The starting design was an antibody Fv directed at a DUF3143 domain-containing protein from an unclassified Pseudanabaena.

Target sequence: MHLPSSDTPLYNHPLPAIESWLQNQGCKQDKNNVSSWYVRRNGWEAEISMDIEEIRVRYINAIAGNKDIQRVFPYSLSRRDIEDAIFTGP

Starting design: VH: QVQLVQSGAEVKKPGASVKVSCKASGYTFTKYTHVWVRQAPGQGLEWMGDLFVSIGKAFYSENFKGRVTMTRDTSTSTVYMELSSLRSEDTAVYYCARLVPLYKYFSHWGQGTLVTVSS VL: DIQMTQSPSSLSASVGDRVTITCQASQDIYGSLSWYQQKPGKAPKLLIYYTDKLADGVPSRFSGSGSGQDYTLTISSLQPEDFATYYCLQNVFGTATFGQGTKLEIK

The predicted pose of the binder on its target:
Amino acid sequence: MHLPSSDTPLYNHPLPAIESWLQNQGCKQDKNNVSSWYVRRNGWEAEISMDIEEIRVRYINAIAGNKDIQRVFPYSLSRRDIEDAIFTGP
Amino acid sequence: QVQLVQSGAEVKKPGASVKVSCKASGYTFTKYTHVWVRQAPGQGLEWMGDLFVSIGKAFYSENFKGRVTMTRDTSTSTVYMELSSLRSEDTAVYYCARLVPLYKYFSHWGQGTLVTVSS
Amino acid sequence: DIQMTQSPSSLSASVGDRVTITCQASQDIYGSLSWYQQKPGKAPKLLIYYTDKLADGVPSRFSGSGSGQDYTLTISSLQPEDFATYYCLQNVFGTATFGQGTKLEIK
């Protein structure tokens, strides 16, 4: 799947291109919930939810007391901006 | 109860501008993109542009070549479309709609605003 | 821009008939196609989104199918209230294009 330029809003990607991008970032799609993606990196892990209106990221056990951090991003951001925001970590 | 309520009909002369409003209710306004579509009498639907309310950025159809401006007021949950340098060919019903970003469909539409351009 | 060719432009059918309307895109749109119904004097109403997903409150006699460049709306058993004009829409890359519409008349 050919990706649009990284300056392109994520909204302007075909859905298969968004899914390919997440796979290339090392994310695994949940078999039981196709909108849910999981990623593990050195020192952090997250669930990425592709909701119909926005992207939700839950960084699992990211702060003291085993608490999560949640962040939301609009699909109107460029792929580069969303990538930098999510995959830099909590 | 998602609703989009548009401003009333307008009669304009060639060369003037028109600004149509679309007030949203029943949902989180900033989570959705909003679109403008027009329909000339007896004709099909023509997309005019998208407004990404969350960042205030719009993308316009090439067919309008800088004649259209789309803005929003988040405090009133209202989107606006302004069309300048009006021509008789711009006589149409103008619709706003809510675009759902993931699957890119127009889930709900305003009632339409008739703009008549006559000399 | 992606061109959308909708067929037929108009048709007449009887209550109970199976009706098929097609849209062809000038390039692959990756399933990013929705269908709308419009009755005279009214705003369009969503029927089907992302090829085959039925919108809330839409009767199950409406279905969508297709892939690549070729997409189909089917009404399995036509009802009197289905008299309307039908439009497909693609917006896969952000520039939206409607088909020219299909006017469905009930015999």

All structures and outcomes here come from computation, and no affinity was measured. Residues are numbered sequentially along each chain.

The Fv sat mostly on target loops. Heavy-chain CDR-H3 reached from target Y11 and L15 to I52, E53 and Y75, flanked by CDR-H1 at E53 and E54 and CDR-H2 at P9, Y11, P74 and S76. The light chain covered target M1, P14 and the helical residues L15 and P16. This Fv served as the first working design.

## Trial 1: heavy-chain Y103V + K104Y

In CDR-H3, Y103 rested against target L15, while K104 lay against target Y11 and hydrogen-bonded to the backbone of Y11 and H13. Swapping both brought a large predicted loss, and the variant could not be placed reliably. Removing the lysine's hydrogen bonds may have contributed, but the swaps were not separated.

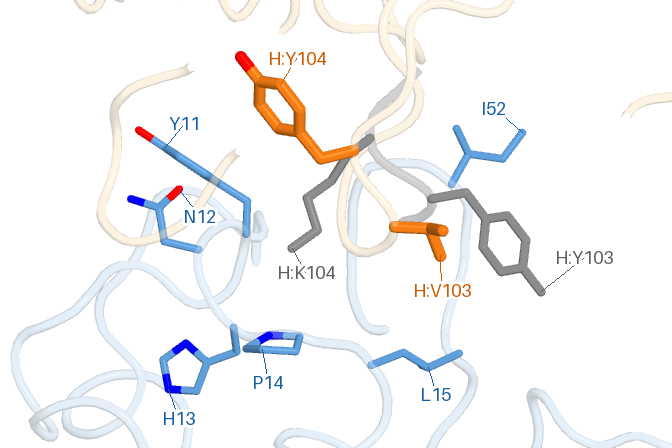
Heavy-chain Y103V + K104Y near target Y11, H13 and L15, with old side chains gray, new ones orange and target residues blue. In every panel, a dashed line is a polar contact in that particular model; a bond that most other predictions lack is treated as absent in the text.

## Trial 2: heavy-chain P101K

P101, in CDR-H3, touched target E53 and Y75. Lysine gave a predicted gain and entered the working design. It kept those contacts, reached target Y11, and formed a salt bridge and a backbone hydrogen bond with E53. Its positive charge and backbone NH, both absent from proline, probably outweighed the looser packing of heavy-chain K31 and V100.

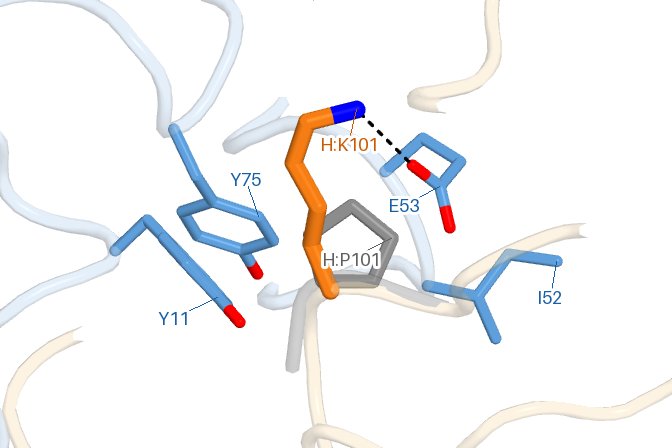
Heavy-chain P101K with target Y11, I52, E53 and Y75.

## Trial 3: heavy-chain L99K

L99, also in CDR-H3, leaned on target Y11. The swap produced a predicted loss. K99 only grazed target E53, heavy-chain K104 lost its packing against Y11, and heavy-chain K31 came near the like-charged target R56. A nonpolar side chain seemed better suited to the tyrosine ring.

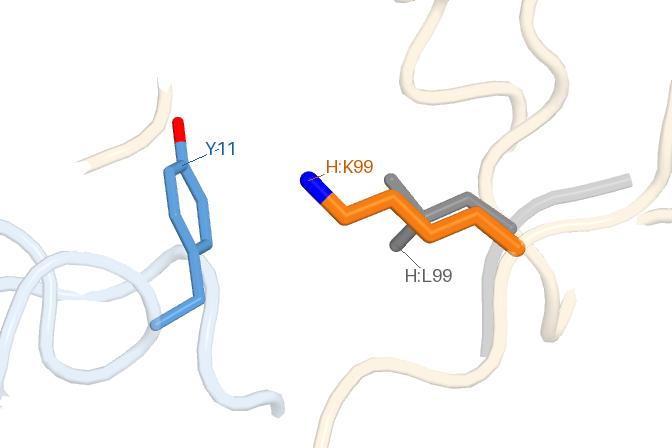
Heavy-chain L99K beside target Y11.

## Trial 4: heavy-chain V100G

V100 now only brushed target I52 and E53. Glycine caused a large predicted loss and left the binding mode uncertain. Such light contacts hardly explain this; valine may have restrained the shape of CDR-H3.

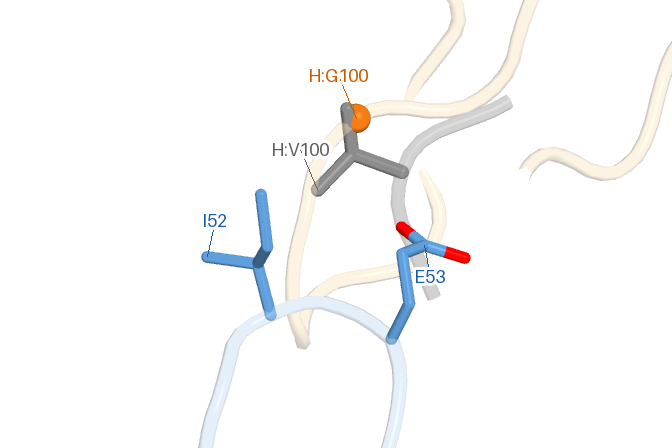
Heavy-chain V100G, overlaid on the earlier pose, with target I52 and E53.

## Trial 5: heavy-chain L102I

L102 in CDR-H3 nestled against target M50, I52 and Y75 and shared a backbone hydrogen bond with I52. The result was a predicted loss. Isoleucine retained these contacts, although heavy-chain K104 no longer packed against target Y11. Branching closer to the backbone may have shifted the loop.

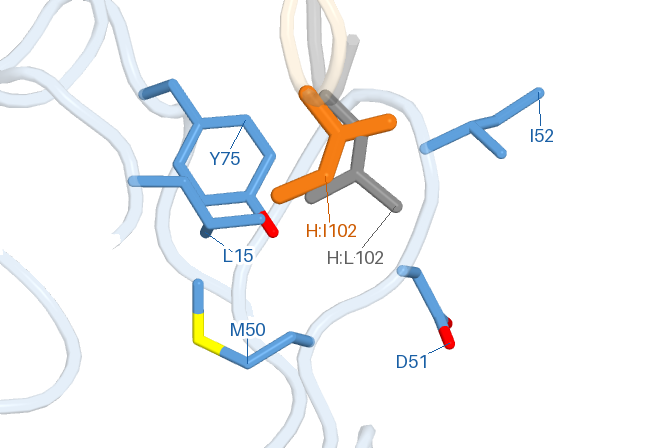
Heavy-chain L102I among target M50, I52 and Y75.

## Trial 6: heavy-chain K31N + light-chain Y30R

K31 in CDR-H1 formed a salt bridge with target E54, and Y30 in CDR-L1 covered target M1, P14 and P16. A large predicted loss followed, with no dependable model of the complex. The pair removed both a charge partner and a ring suited to proline surfaces, so neither swap could be blamed alone.

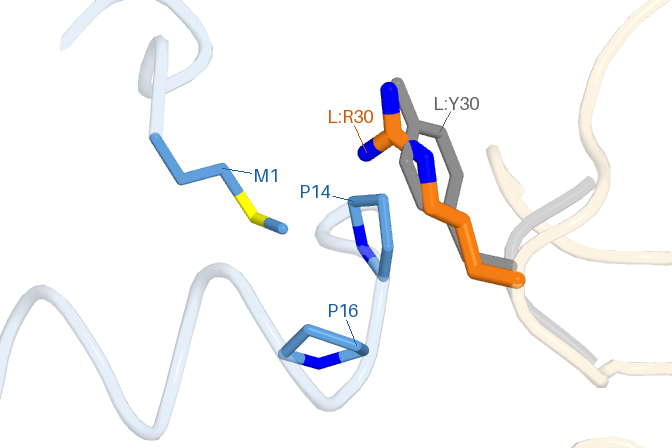
Light-chain Y30R with target M1, P14 and P16.

## Trial 7: heavy-chain Y103F + light-chain V92I

Y103 contacted target L15, and V92 in CDR-L3 contacted target P14. Together the swaps led to a predicted loss. Both new residues kept the same partners, so the contacts offered no explanation.

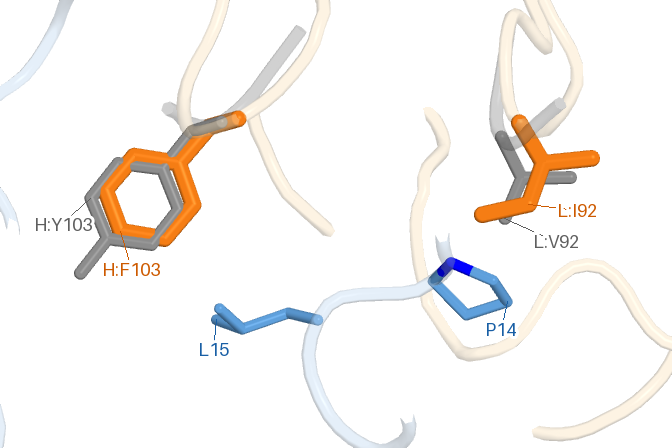
Heavy-chain Y103F and light-chain V92I beside target P14 and L15.

## Trial 8: light-chain Y50D

Y50 in CDR-L2 lay against target L15. Aspartate registered a predicted loss. It made no lasting target contact, though heavy-chain V100 regained its packing against target I52. A short, charged side chain was probably poor cover for an exposed leucine.

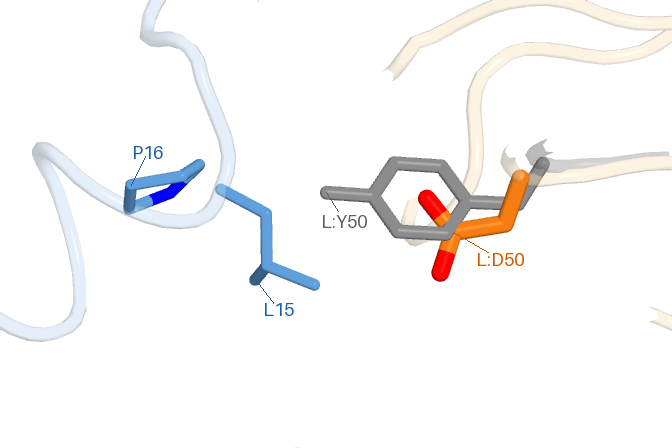
Light-chain Y50D near target L15 and P16.

## Trial 9: heavy-chain I55E

I55 in CDR-H2 had touched target S76 at the start but had no consistent partner in the working design. Glutamate delivered a predicted gain and was carried forward. It hydrogen-bonded to S76, suggesting that this polar spot rewarded an acceptor more than a hydrocarbon.

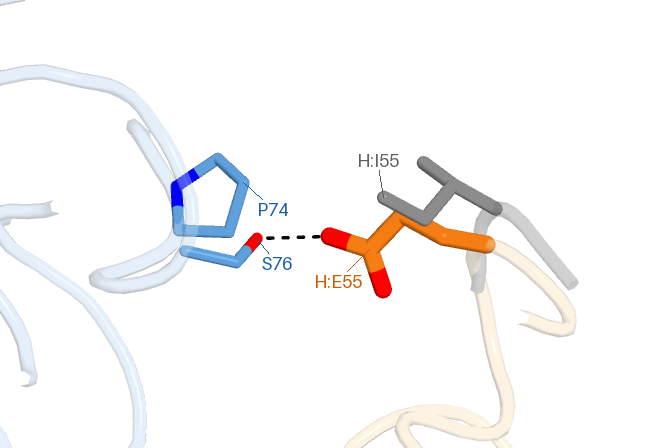
Heavy-chain I55E with target P74 and S76.

## Trial 10: heavy-chain F52V

F52 in CDR-H2 spanned target Y11 and S76. The prediction was essentially unchanged, and phenylalanine stayed. Valine touched only S76, so the ring's contact with Y11 appeared dispensable.

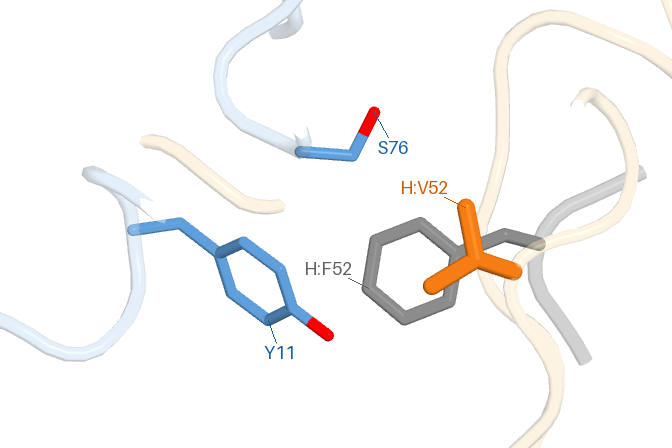
Heavy-chain F52V with target Y11 and S76.

## Trial 11: heavy-chain L102K

L102 now contacted target M50 and I52, still with its backbone bond to I52. Lysine made no appreciable predicted difference and was not adopted. It preserved those contacts, reached target L15 and Y75, and hydrogen-bonded to target S35 and the M50 backbone. Light-chain F93 also gained a backbone hydrogen bond to target N12. The cost of partly burying a charge may have cancelled these additions. Unlike isoleucine, both leucine and lysine are unbranched at the beta carbon.

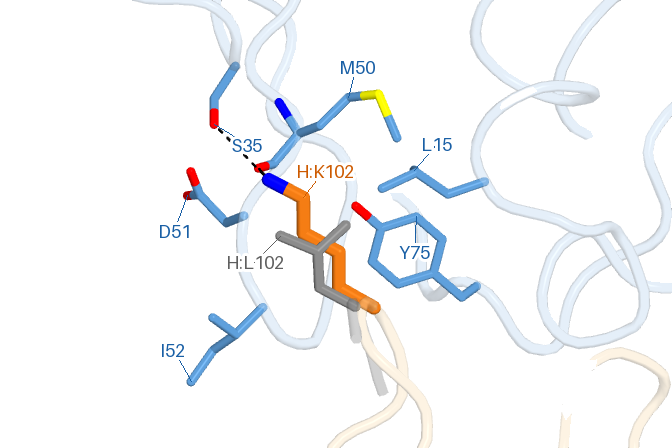
Heavy-chain L102K among target L15, S35, M50, I52 and Y75.

## Trial 12: heavy-chain L99Q

L99 still rested on target Y11. With glutamine, the predicted loss was large. Q99 scarcely reached the ring, although heavy-chain V100 settled against target I52. As with lysine, a polar tip apparently could not replace leucine's nonpolar contact.

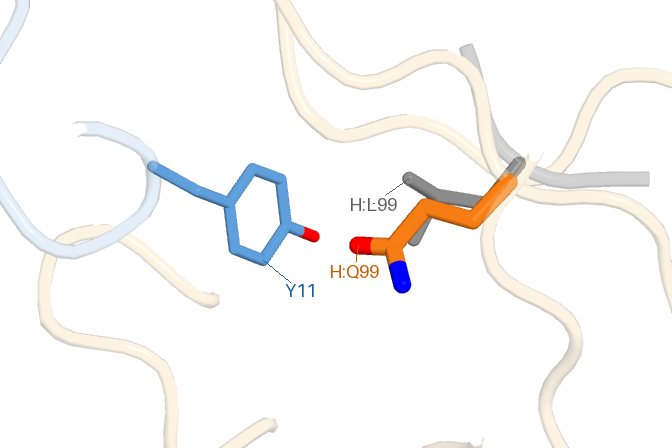
Heavy-chain L99Q beside target Y11.

## Trial 13: heavy-chain K104L

K104 lay along target Y11 and donated hydrogen bonds to the Y11 and H13 backbone. This swap incurred a large predicted loss, and no trustworthy pose emerged. Leucine cannot bond to backbone carbonyls through its side chain, so the lysine's amino group probably anchored this loop, consistent with trial 1.

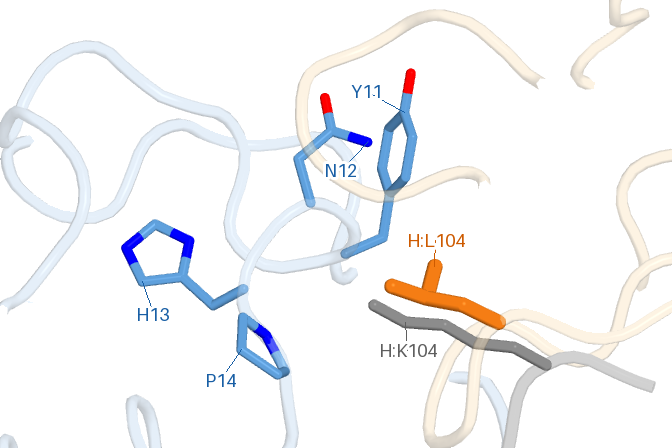
Heavy-chain K104L beside the target segment from Y11 to P14.

## Trial 14: heavy-chain V100P

V100 remained in glancing contact with target I52 and E53. Proline resulted in a large predicted loss, with the Fv's placement unresolved. Glycine loosens a backbone and proline constrains it, so both results suggested that CDR-H3 depended on the conformation valine allowed.

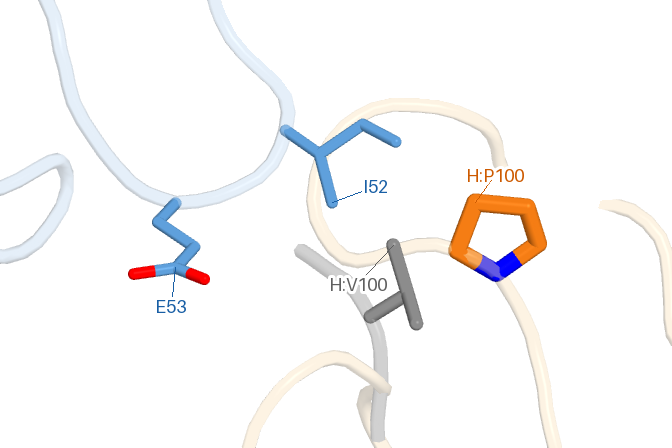
Heavy-chain V100P with target I52 and E53.

## Trial 15: heavy-chain K101L

K101 touched target Y11, E53 and Y75, made backbone hydrogen bonds to I52 and E53, and paired with E53's charge. Leucine came out as a predicted loss. It kept the packing and the backbone bond to E53 but lost the salt bridge and the bond to I52, while heavy-chain L99 and K104 lost their packing against Y11. Lysine's advantage over both leucine and proline therefore probably involved its charge.

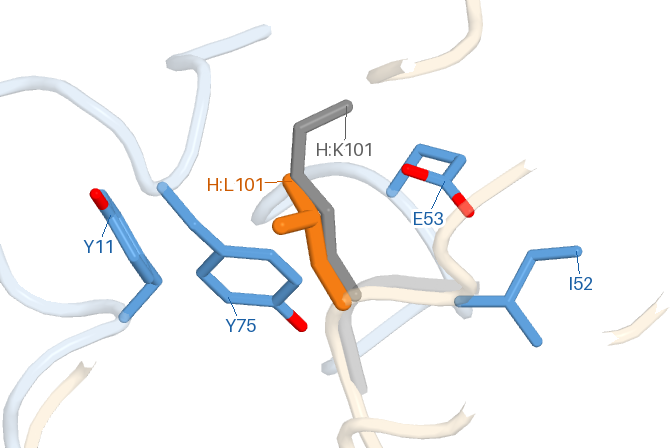
Heavy-chain K101L with target Y11, I52, E53 and Y75.

## Trial 16: light-chain N91H

N91 in CDR-L3 hydrogen-bonded to target Y11. Histidine yielded a predicted loss. Yet it kept the bond and added packing against Y11, and heavy-chain D50 also bonded to that tyrosine. The contacts did not account for the outcome.

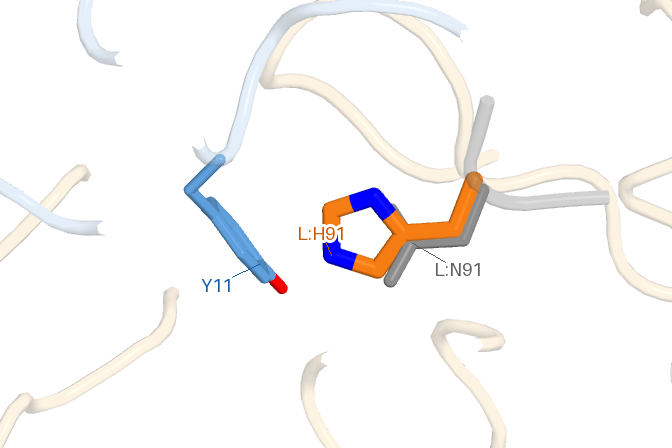
Light-chain N91H beside target Y11.

## Trial 17: heavy-chain Y32T + light-chain F93Y

Y32 in CDR-H1 lay against target I52 and E53, and F93 in CDR-L3 against target P14. The pair produced a predicted gain and was kept. T32 only skimmed E53, while Y93 stayed on P14 and added a backbone hydrogen bond to target N12. In the heavy chain, R98 formed a salt bridge with E53, K31 and V100 packed against target E54 and I52 respectively, and K101 lost its backbone bond to E53. The smaller threonine may have made room for R98, but neither swap was tested alone.

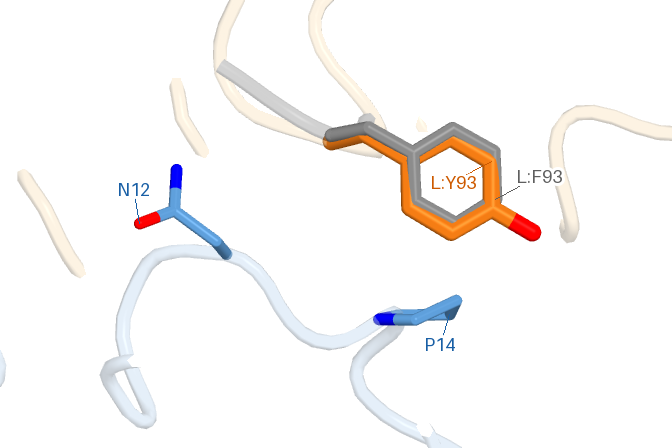
Light-chain F93Y with target N12 and P14.

## What the target wants from a binder

The best design combined heavy-chain Y32T + I55E + P101K with light-chain F93Y. It showed a large predicted gain over the start, and its interface was modelled with confidence.

Final design: VH: QVQLVQSGAEVKKPGASVKVSCKASGYTFTKTTHVWVRQAPGQGLEWMGDLFVSEGKAFYSENFKGRVTMTRDTSTSTVYMELSSLRSEDTAVYYCARLVKLYKYFSHWGQGTLVTVSS VL: DIQMTQSPSSLSASVGDRVTITCQASQDIYGSLSWYQQKPGKAPKLLIYYTDKLADGVPSRFSGSGSGQDYTLTISSLQPEDFATYYCLQNVYGTATFGQGTKLEIK

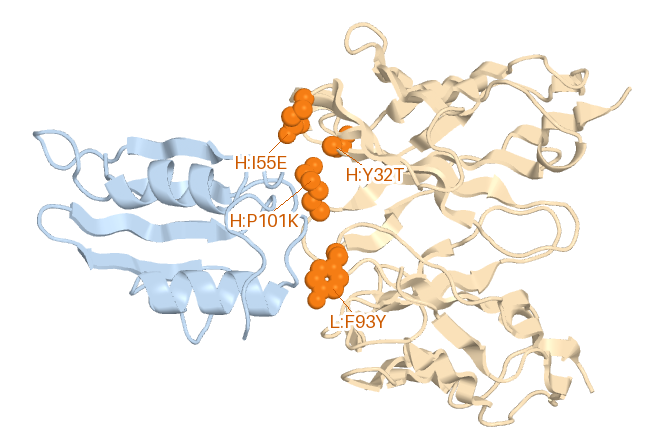
The final complex, with the target pale blue, the binder pale orange and side chains that differ from the start as orange spheres.

The predictions favored an interface centered on CDR-H3. Target Y11 called for nonpolar heavy-chain L99 beside its ring and heavy-chain K104 bonding to its loop's backbone. The acidic patch at target E53 and E54 suited positive partners, most clearly heavy-chain K101, accompanied by R98 and K31. Heavy-chain position 100 favored valine, and position 102 accepted leucine or lysine against target M50 and I52.

Around this core, the predictions favored a hydrogen-bond acceptor at heavy-chain 55 for target S76 and tyrosine at light-chain 50 over target L15. Heavy-chain Y103 and light-chain Y30, V92 and Y93 covered the stretch from target P14 to P16, though their individual contributions were not isolated. Heavy-chain 52 tolerated a smaller side chain.

In the heavy chain, the predictions argued against polar residues at 99, glycine or proline at 100, isoleucine at 102 and removal of the lysines at 101 and 104. In the light chain, they disfavored aspartate at 50 and histidine at 91.